# Fitting an antibody Fv to a greasy strand face with charged edges

How does a binder grip a surface that is oily in the middle and charged at its edges? The centre wants hydrophobic side chains that fill space and exclude water. The edges offer charged and polar groups, which lose their contacts with water when a binder covers them and need something in return. A good binder has to satisfy both.

The target is a MoaD/ThiS family protein from Chloroflexota, a family of small sulfur-carrier proteins. The binder is an antibody Fv, with a heavy chain (HC) and a light chain (LC). All structures and binding effects described here were computed; none was measured.

Target sequence: MQVNFYADLRPLAGGKTVDLNVSAPVTARQALASITRTRPALAEKIWTASGELYDHIHVFINGRQSVFLPQGMETPVQAEDTLDVFPPVGGGSER

Starting binder: VH: EVQLQQSGPELVKPGASVKMSCKASGYDFTYSIMHWNKQSHGKSLEWIGYIFVVRDKTGYNHKFKGKATLTVDKSSSTAYMDVRTLTSEDSAVYYCGRELLGDSFYWGQGTTLTVSS VL: DVLMTQTPLSLPVSLGDQASISCRSSQTLVNINGINGLEWYLQKPGQSPKLLIYKASNRASGVPDRFSGSGSGTDFTLKISRVEAEDLGVYYCFQLFYEPYTFGGGTKLEIK

Computed backbone of the complex, before any changes:
Amino acid sequence: MQVNFYADLRPLAGGKTVDLNVSAPVTARQALASITRTRPALAEKIWTASGELYDHIHVFINGRQSVFLPQGMETPVQAEDTLDVFPPVGGGSER
Amino acid sequence: EVQLQQSGPELVKPGASVKMSCKASGYDFTYSIMHWNKQSHGKSLEWIGYIFVVRDKTGYNHKFKGKATLTVDKSSSTAYMDVRTLTSEDSAVYYCGRELLGDSFYWGQGTTLTVSS
Amino acid sequence: DVLMTQTPLSLPVSLGDQASISCRSSQTLVNINGINGLEWYLQKPGQSPKLLIYKASNRASGVPDRFSGSGSGTDFTLKISRVEAEDLGVYYCFQLFYEPYTFGGGTKLEIK
Repeated sequence: MQVNFYADLRPLAGGKTVDLNVSAPVTARQALASITRTRPALAEKIWTASGELYDHIHVFINGRQSVFLPQGMETPVQAEDTLDVFPPVGGGSER
Repeated sequence: EVQLQQSGPELVKPGASVKMSCKASGYDFTYSIMHWNKQSHGKSLEWIGYIFVVRDKTGYNHKFKGKATLTVDKSSSTAYMDVRTLTSEDSAVYYCGRELLGDSFYWGQGTTLTVSS
Repeated sequence: DVLMTQTPLSLPVSLGDQASISCRSSQTLVNINGINGLEWYLQKPGQSPKLLIYKASNRASGVPDRFSGSGSGTDFTLKISRVEAEDLGVYYCFQLFYEPYTFGGGTKLEIK
């Protein structure tokens, strides 16, 4: 499956897209945790000290915001699925 | 300031197609989702679909699949909706609406479509 | 499709009154983390809809604090503590959990 990172998350992820090999059922949370496990600077931007996703980090699962899915980050994902992970992006003077 | 400027009113004959536009300014169009909604005169709103601009990925209300087609031109920050095989039931005001991460949802002024024989 | 039922259809008020509008969904709109995929809009005469409340209870930017949203799951309420002339129009609830996303039928807030 592909996990895409945007804006200032891209350098921390090592590029705009990380390919994750999914051979067993996982949740979106588990997929993102797997990627950040080896990327401590990225993990620091995404997860609180208690291991929760920061409210200002937006995760899209196949083009839908996770907060508006019934299972949220616990939504099951498969090899053909795509995650898009955004840092805080405001409606103000953003580029 | 955020602006969604929709194309002008359309008067068309049954069986034709129409392509309406929604030009965005004042925000990062690429990292946004554009929704389209239909409001028939004196009635509630119906959600048509969305386009996730950065991925060029669409999702449609099943009632509009094959009827409406959503596209974007990133270079002009413009979203488009093509409505085909028009009937009088397609007469409505059509709104584009921007969803932006962590910000309020913003609507265009609407495009009035009148399908008349 | 998720049915969104608003009551009342018409709500006549005097300026300064409290107003209360109900929205009921045919399916639960709360997720495992307690987030509700429910929004409230106001459409004033001759205008496009404007977002008032997101996630059932959060006021959108620039919305006066006389507007409050409450409820969770299937039953939601929008309250206006002191109705002003600028509040008149049609109020819609909107769910964005289940495709197709669906609006309520609307509640017209109008002067007695």

Residues are numbered sequentially along each chain, not by an antibody scheme. On the target, F60, F86, H58 and V89 form much of the greasy centre, and Y6 lies to one side. The loop from V67 to Q71 adds a second hydrophobic patch around F68, L69 and P70. Charge comes from R64 and D84. In the starting model, the heavy chain covers the strands with Y31, I33, F52 and L101, while the light chain covers the loop with I32, L96, F97 and Y98.

Each trial changed the best design so far, and a mutation was kept only if it was predicted to improve on that design.

## Trial 1: LC F97E

Relative to the best design so far, F97E was predicted to make the binder a much poorer binder of the target. F97 sits in CDR-L3, where its ring packed against the target's F68. The model gave no trustworthy placement for E97, so its new contacts cannot be read. A likely reason is that a negatively charged side chain is a poor substitute for a hydrophobic one beside F68. F97 stayed.

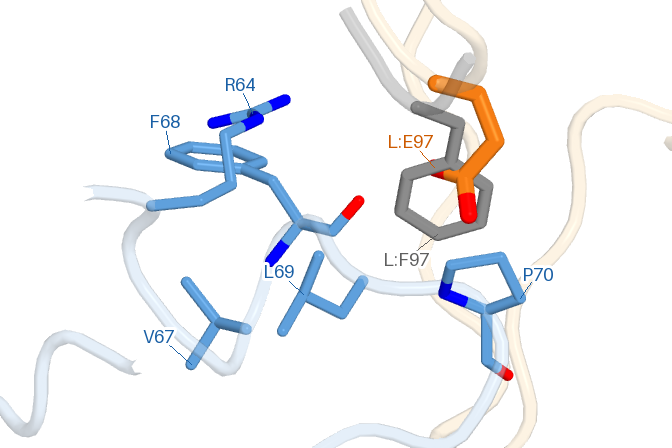
Close-up of LC F97E, with the old side chain in gray, the new one in orange and target residues R64, V67, F68, L69 and P70 in blue. Here and below, any dashes link polar atoms that lie close in one sampled model; the text goes by what most predictions agree on, which may be fewer bonds.

## Trial 2: LC E99W

The E99W mutant was predicted to bind the target about as avidly as the best design so far. E99, also in CDR-L3, had formed a salt bridge with the target's R64. W99 gave up that charge pairing but still packed against R64, as a flat aromatic ring can do with an arginine. Elsewhere, HC Y50 gained an H-bond to the backbone of G63, and HC L101 lost its contact with V89. The retained packing may have offset the lost salt bridge. The design was left unchanged.

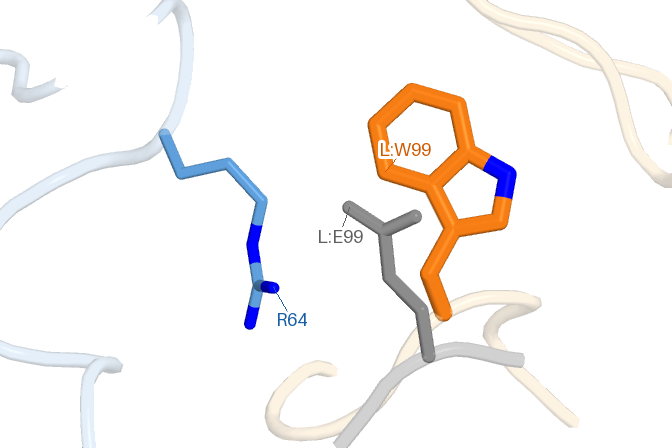
Close-up of LC E99W beside target residue R64.

## Trial 3: HC G26A

In our computational screen, G26A was predicted to leave binding essentially unchanged. G26 lies in CDR-H1 at the rim, where it only grazed the target's G92. A26 made no lasting contact at all. HC R55 exchanged its packing on D84 for an H-bond to Y6, but this shift came with no clear change in predicted binding. Adding one methyl group where the target is scarcely touched would be expected to matter little. G26 was retained.

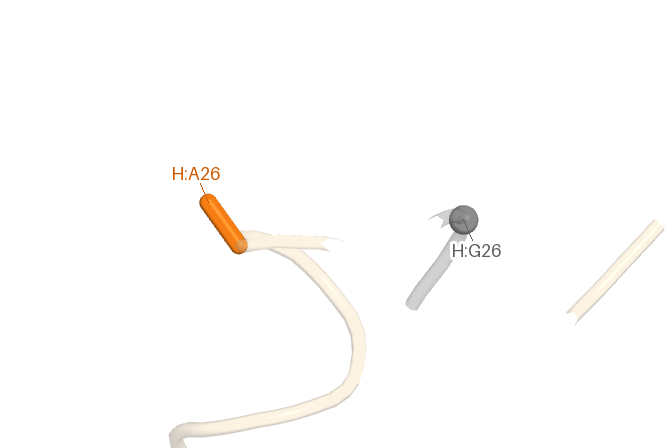
Close-up of HC G26A, with the old binder laid onto the new pose and no target residue close enough to be drawn.

## Trial 4: LC F97W

Mutation: F97W. Predicted effect on the binder's hold on the target: looser. This trial returned to the CDR-L3 position that packs on F68, this time keeping an aromatic side chain but enlarging it. As with glutamate, the model could not place the new residue reliably, so the contacts do not show what went wrong. Tryptophan's bulk may be more than this spot accommodates. Phenylalanine remained in place.

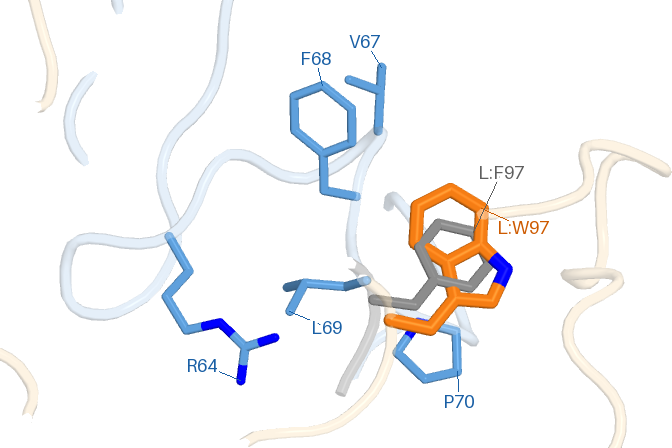
Close-up of LC F97W with target residues R64, V67, F68, L69 and P70.

## Trial 5: HC R55S

R55S likely made the binder neither tighter nor looser than the best design so far, according to the prediction. R55 is in CDR-H2, where it packed on the target's D84 and formed a salt bridge with it. S55 is short and uncharged, and it kept no lasting contact. Losing an ion pair with so little predicted cost suggests that this one contributed little net binding, perhaps because both charges must give up water to meet. R55 was kept.

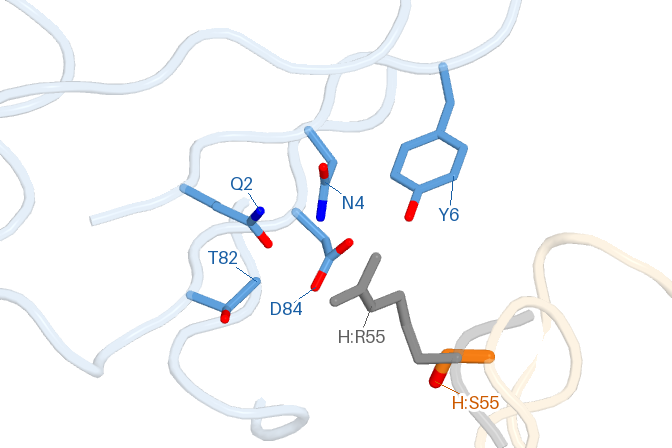
Close-up of HC R55S with target residues Q2, N4, Y6, T82 and D84.

## Trial 6: LC Y101Q

With Y101Q in place, binding to the target would probably be more or less untouched, the model predicted. Y101, at the end of CDR-L3, had made an H-bond to R64. Q101 is also polar, yet it only skimmed that arginine. The H-bond therefore seems to have been worth little on its own, in line with the small predicted effect of replacing the neighbouring LC E99. The tyrosine stayed.

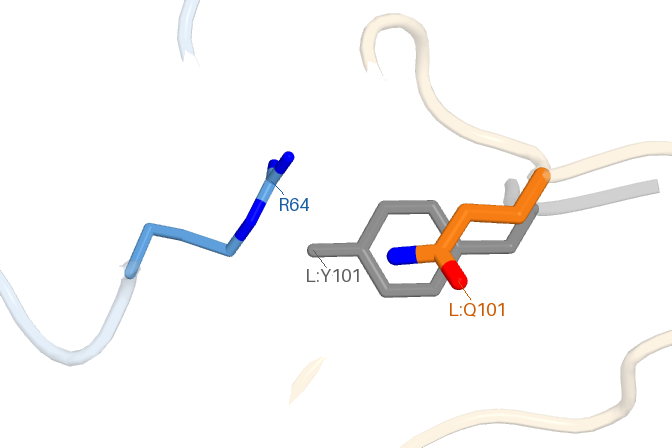
Close-up of LC Y101Q beside target residue R64.

## Trial 7: LC I32R

Relative to the best design so far, I32R was predicted to make the binder a poorer binder of the target. I32 sits in CDR-L1. Its backbone paired with the backbone of P70 through an H-bond, and its side chain packed on Q71. R32 had no dependable placement in the model, so it is unclear whether the backbone pairing survived. One plausible reason for the loss is that a long, charged side chain suits this close contact less well than a compact hydrophobic one. Isoleucine was retained.

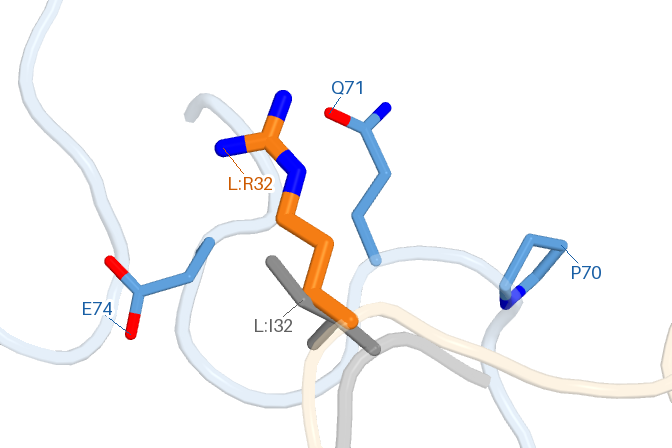
Close-up of LC I32R with target residues P70, Q71 and E74.

## Trial 8: HC Y50F

The Y50F mutant was predicted to bind the target much as the best design so far does. Y50, in CDR-H2, lay close to N62, G63 and R64 without settling firmly on any of them. Removing its hydroxyl left a plain ring, F50, which packed on R64. The hydroxyl had no lasting H-bond to lose, which probably explains why its removal mattered so little. Y50 remained.

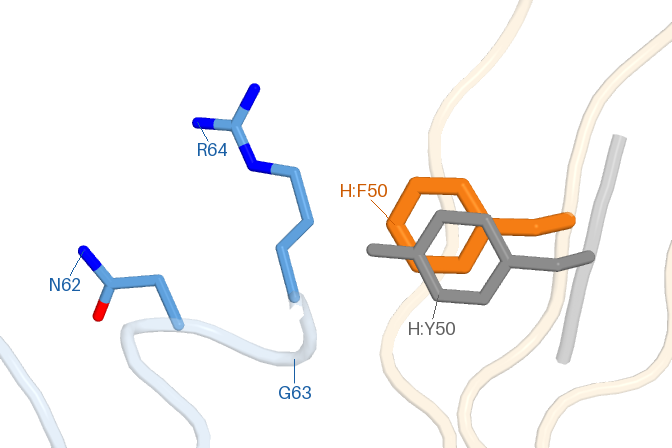
Close-up of HC Y50F with target residues N62, G63 and R64.

## Trial 9: HC L101M

In our computational screen, L101M was predicted to leave binding about where it was. L101 is in CDR-H3 and reaches the middle of the greasy face, packing on H58, F60, F86 and V89. M101 kept the first three contacts and lost the one with V89. Both side chains are hydrophobic and similar in size, so a near-even exchange is chemically reasonable. Leucine stayed.

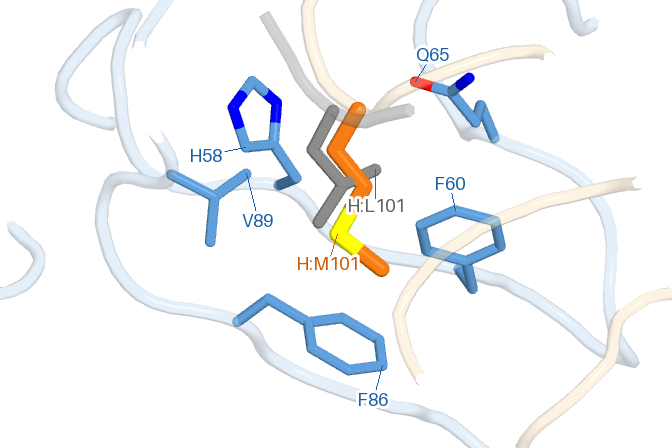
Close-up of HC L101M with target residues H58, F60, Q65, F86 and V89.

## Trial 10: HC Y31G

Mutation: Y31G. Predicted effect on the binder's hold on the target: neither clearly tighter nor looser. Y31, in CDR-H1, packed its ring on Y6 and F86. G31 has no side chain and merely brushed F86, while HC L101 also lost its packing on F86. Losing this much contact would normally be expected to cost binding, and the contacts do not explain why the predicted cost was so small. Y31 was kept.

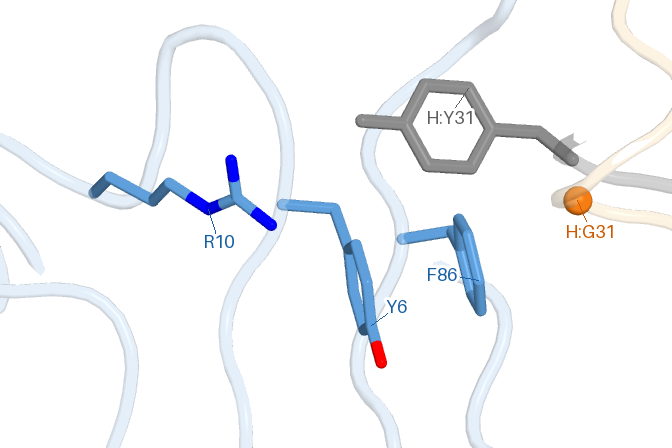
Close-up of HC Y31G with target residues Y6, R10 and F86.

## Trial 11: HC F52S

F52S likely made the binder looser than the best design so far, by the model's estimate. F52, in CDR-H2, spanned the greasy centre, touching F60, G63, D84 and F86. The model offered no reliable position for S52. Serine is small and polar, so it probably cannot fill the space that the phenylalanine ring occupied between F60 and F86. F52 stayed.

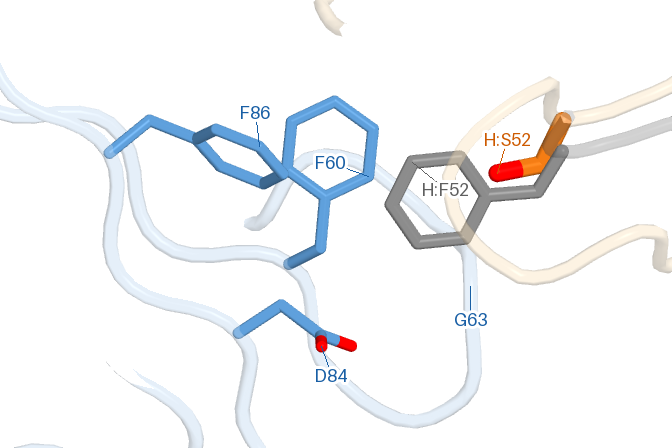
Close-up of HC F52S with target residues F60, G63, D84 and F86.

## Trial 12: LC F97V

With F97V, binding to the target would probably be largely untouched, according to the prediction. At this CDR-L3 position, where phenylalanine packed on F68, V97 packed on P70 instead, and its backbone made an H-bond to R64. Valine is smaller than phenylalanine but still hydrophobic, which may be why it held its own where glutamate did not. Phenylalanine was carried on.

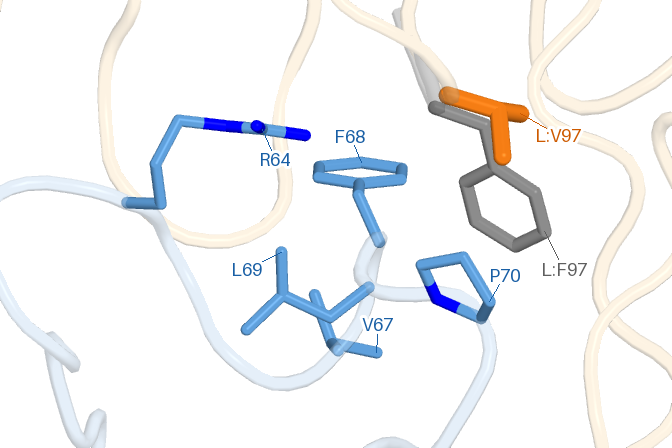
Close-up of LC F97V with target residues R64, V67, F68, L69 and P70.

## Trial 13: HC D28T

Relative to the best design so far, D28T was predicted to make the binder a better binder of the target. Residue 28 is in CDR-H1, and neither D28 nor T28 made a lasting contact. The changes appeared elsewhere: HC Y31 gained an H-bond to the backbone of A7, HC E99 gained a salt bridge with R64, and HC R55 lost its packing on D84. The gain may therefore be indirect, but the contacts do not establish how threonine produced it. T28 was carried forward.

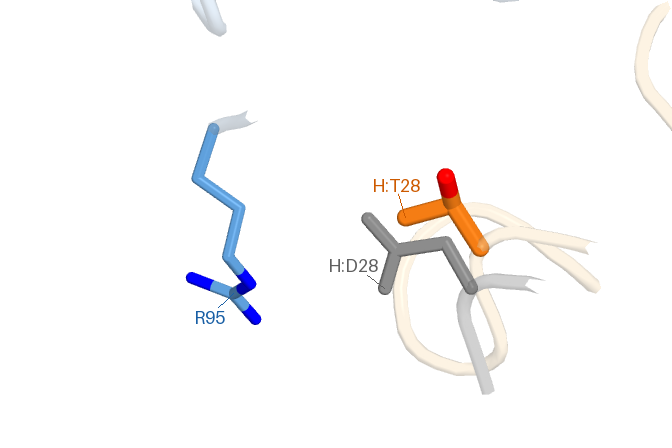
Close-up of HC D28T with target residue R95.

## Trial 14: HC K57R

The K57R mutant was predicted to bind the target less avidly than the best design so far. K57, in CDR-H2, packed on N62 and G63, whereas R57 kept only N62. Other contacts shifted too. HC Y31 lost its H-bond to the backbone of A7, and LC F97 lost its packing on L69. R64 exchanged its salt bridge with HC E99 for one with LC E99, and HC R55 packed on D84 again. Both side chains are positively charged, so the difference probably lies in arginine's larger head group. K57 stayed.

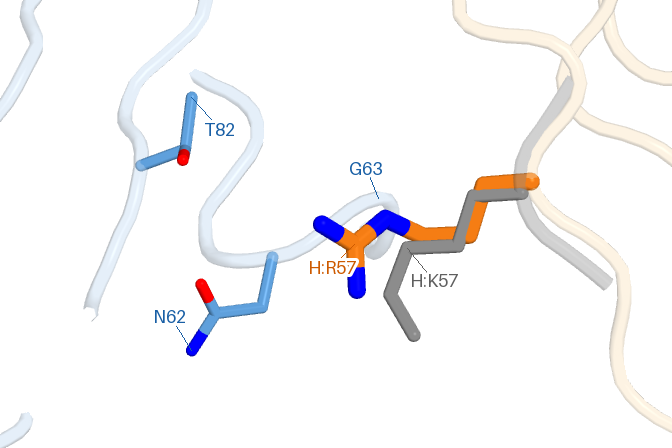
Close-up of HC K57R with target residues N62, G63 and T82.

## Trial 15: LC F97L

In our computational screen, F97L was predicted to strengthen binding by a large margin. In the design carrying T28, F97 packed on F68, L69 and P70, and L97 packed on the same three residues. HC Y31 lost its H-bond to the backbone of A7, so that bond was evidently not needed for the gain. Leucine's compact, flexible, hydrophobic side chain may suit this patch better than a rigid ring, but the list of contacts does not account for so large an effect. L97 joined T28 in the best design so far.

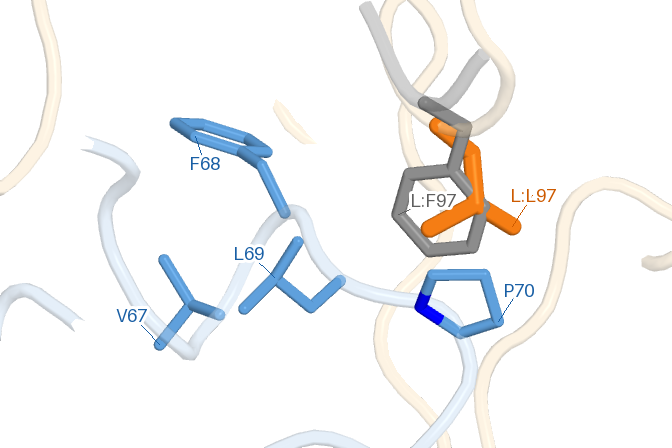
Close-up of LC F97L with target residues V67, F68, L69 and P70.

## Trial 16: HC L100F

Mutation: L100F. Predicted effect on the binder's hold on the target: tighter. L100 is in CDR-H3, next to the central L101, and its backbone had made an H-bond to Q65. F100 lost that bond and only lightly touched Q65 and V89. The contacts alone would not have foretold a gain. The larger hydrophobic surface near V89 may contribute. F100 was carried forward with T28 and L97.

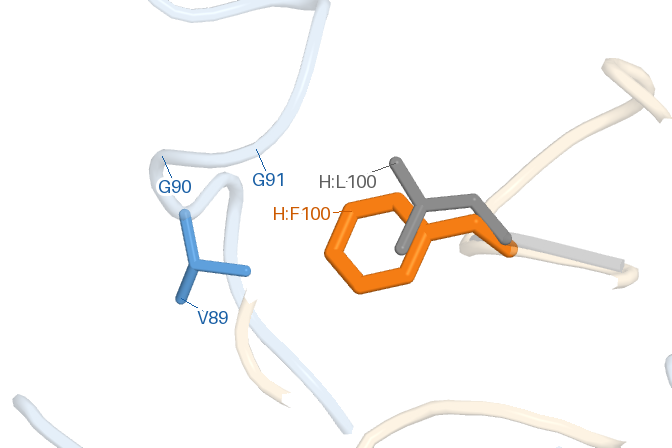
Close-up of HC L100F with target residues V89, G90 and G91.

## Trial 17: LC L97Y

L97Y likely made the binder looser than the best design so far, the model predicted. Y97 gained an H-bond to the backbone of V67 and still packed on F68 and L69, but it lost P70. HC D103 gained an H-bond to the backbone of S93, while LC I35 lost its packing on V67. Two new H-bonds did not make up for the change, perhaps because hydrophobic packing counts for more in this patch. L97 stayed.

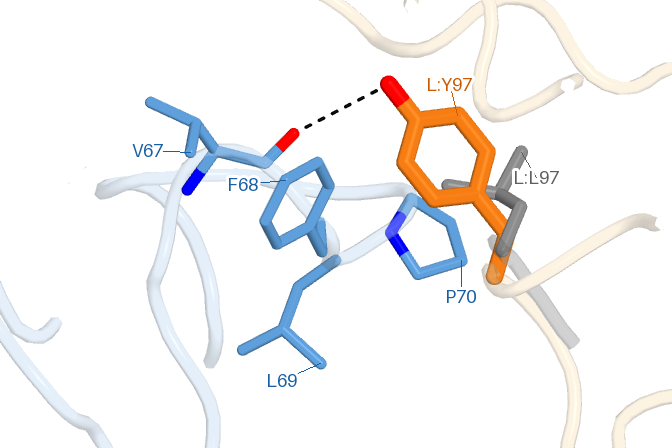
Close-up of LC L97Y with target residues V67, F68, L69 and P70.

## Trial 18: HC F100Y

With F100Y, binding to the target would probably be nearly untouched, by the model's prediction. Y100 kept the aromatic ring and added a hydroxyl. Its backbone regained the H-bond to Q65, and its side chain packed on V89. Even so, these extra contacts brought no clear predicted advantage. The ring shared by both residues may be what matters most here. F100 was retained.

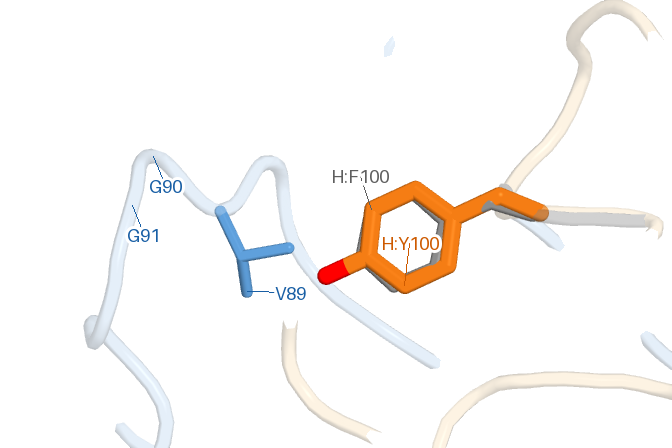
Close-up of HC F100Y with target residues V89, G90 and G91.

## The final design

The best design overall carried HC D28T, LC F97L and HC L100F. Together, they were predicted to make it a far better binder than the starting design.

Final binder: VH: EVQLQQSGPELVKPGASVKMSCKASGYTFTYSIMHWNKQSHGKSLEWIGYIFVVRDKTGYNHKFKGKATLTVDKSSSTAYMDVRTLTSEDSAVYYCGREFLGDSFYWGQGTTLTVSS VL: DVLMTQTPLSLPVSLGDQASISCRSSQTLVNINGINGLEWYLQKPGQSPKLLIYKASNRASGVPDRFSGSGSGTDFTLKISRVEAEDLGVYYCFQLLYEPYTFGGGTKLEIK

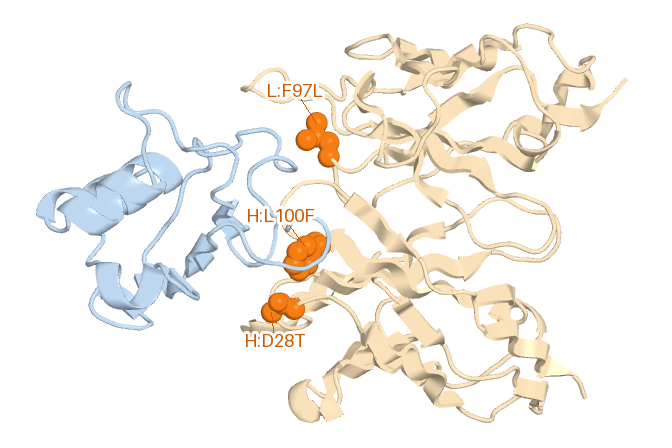
The whole final complex, with the target in pale blue, the binder in pale orange and the side chains that differ from the start shown as orange spheres.

## What this target wants from a binder

The predictions favor a hydrophobic heavy-chain core against F60, F86, H58 and V89. HC F52 appears to be an important part of it, since serine there was predicted to weaken binding. HC L101 can give way to methionine, another hydrophobic residue of similar size. HC I33 packs on F60 in the final model, but it was never varied. HC Y31 also lies against this face, yet even glycine was tolerated there, so contact alone does not show that a residue is essential.

Against F68, L69 and P70, the predictions favor leucine at LC 97. Phenylalanine and valine were roughly equal to each other in the original design, tryptophan and glutamate were worse than phenylalanine, and tyrosine was worse than leucine. Being hydrophobic helps, but it is not enough: shape and size seem to matter too. At LC 32, a compact hydrophobic residue was favored over arginine.

At the edges, single polar contacts seem to matter less than they look. In the starting design, HC R55, LC E99 and LC Y101 could each lose a salt bridge or an H-bond with little predicted effect. These changes were made one at a time, so losing several together could still be costly. HC K57 is a caution against assuming that like charges are interchangeable, because arginine was predicted to be worse.

Finally, positions with little direct contact deserve attention. Threonine at HC 28 and an aromatic residue at HC 100 were both favored, although the contacts only partly suggest why. What the predictions advise against is placing charge or excess bulk in the light-chain patch, hollowing out the centre at HC F52, or trading good packing for an extra H-bond.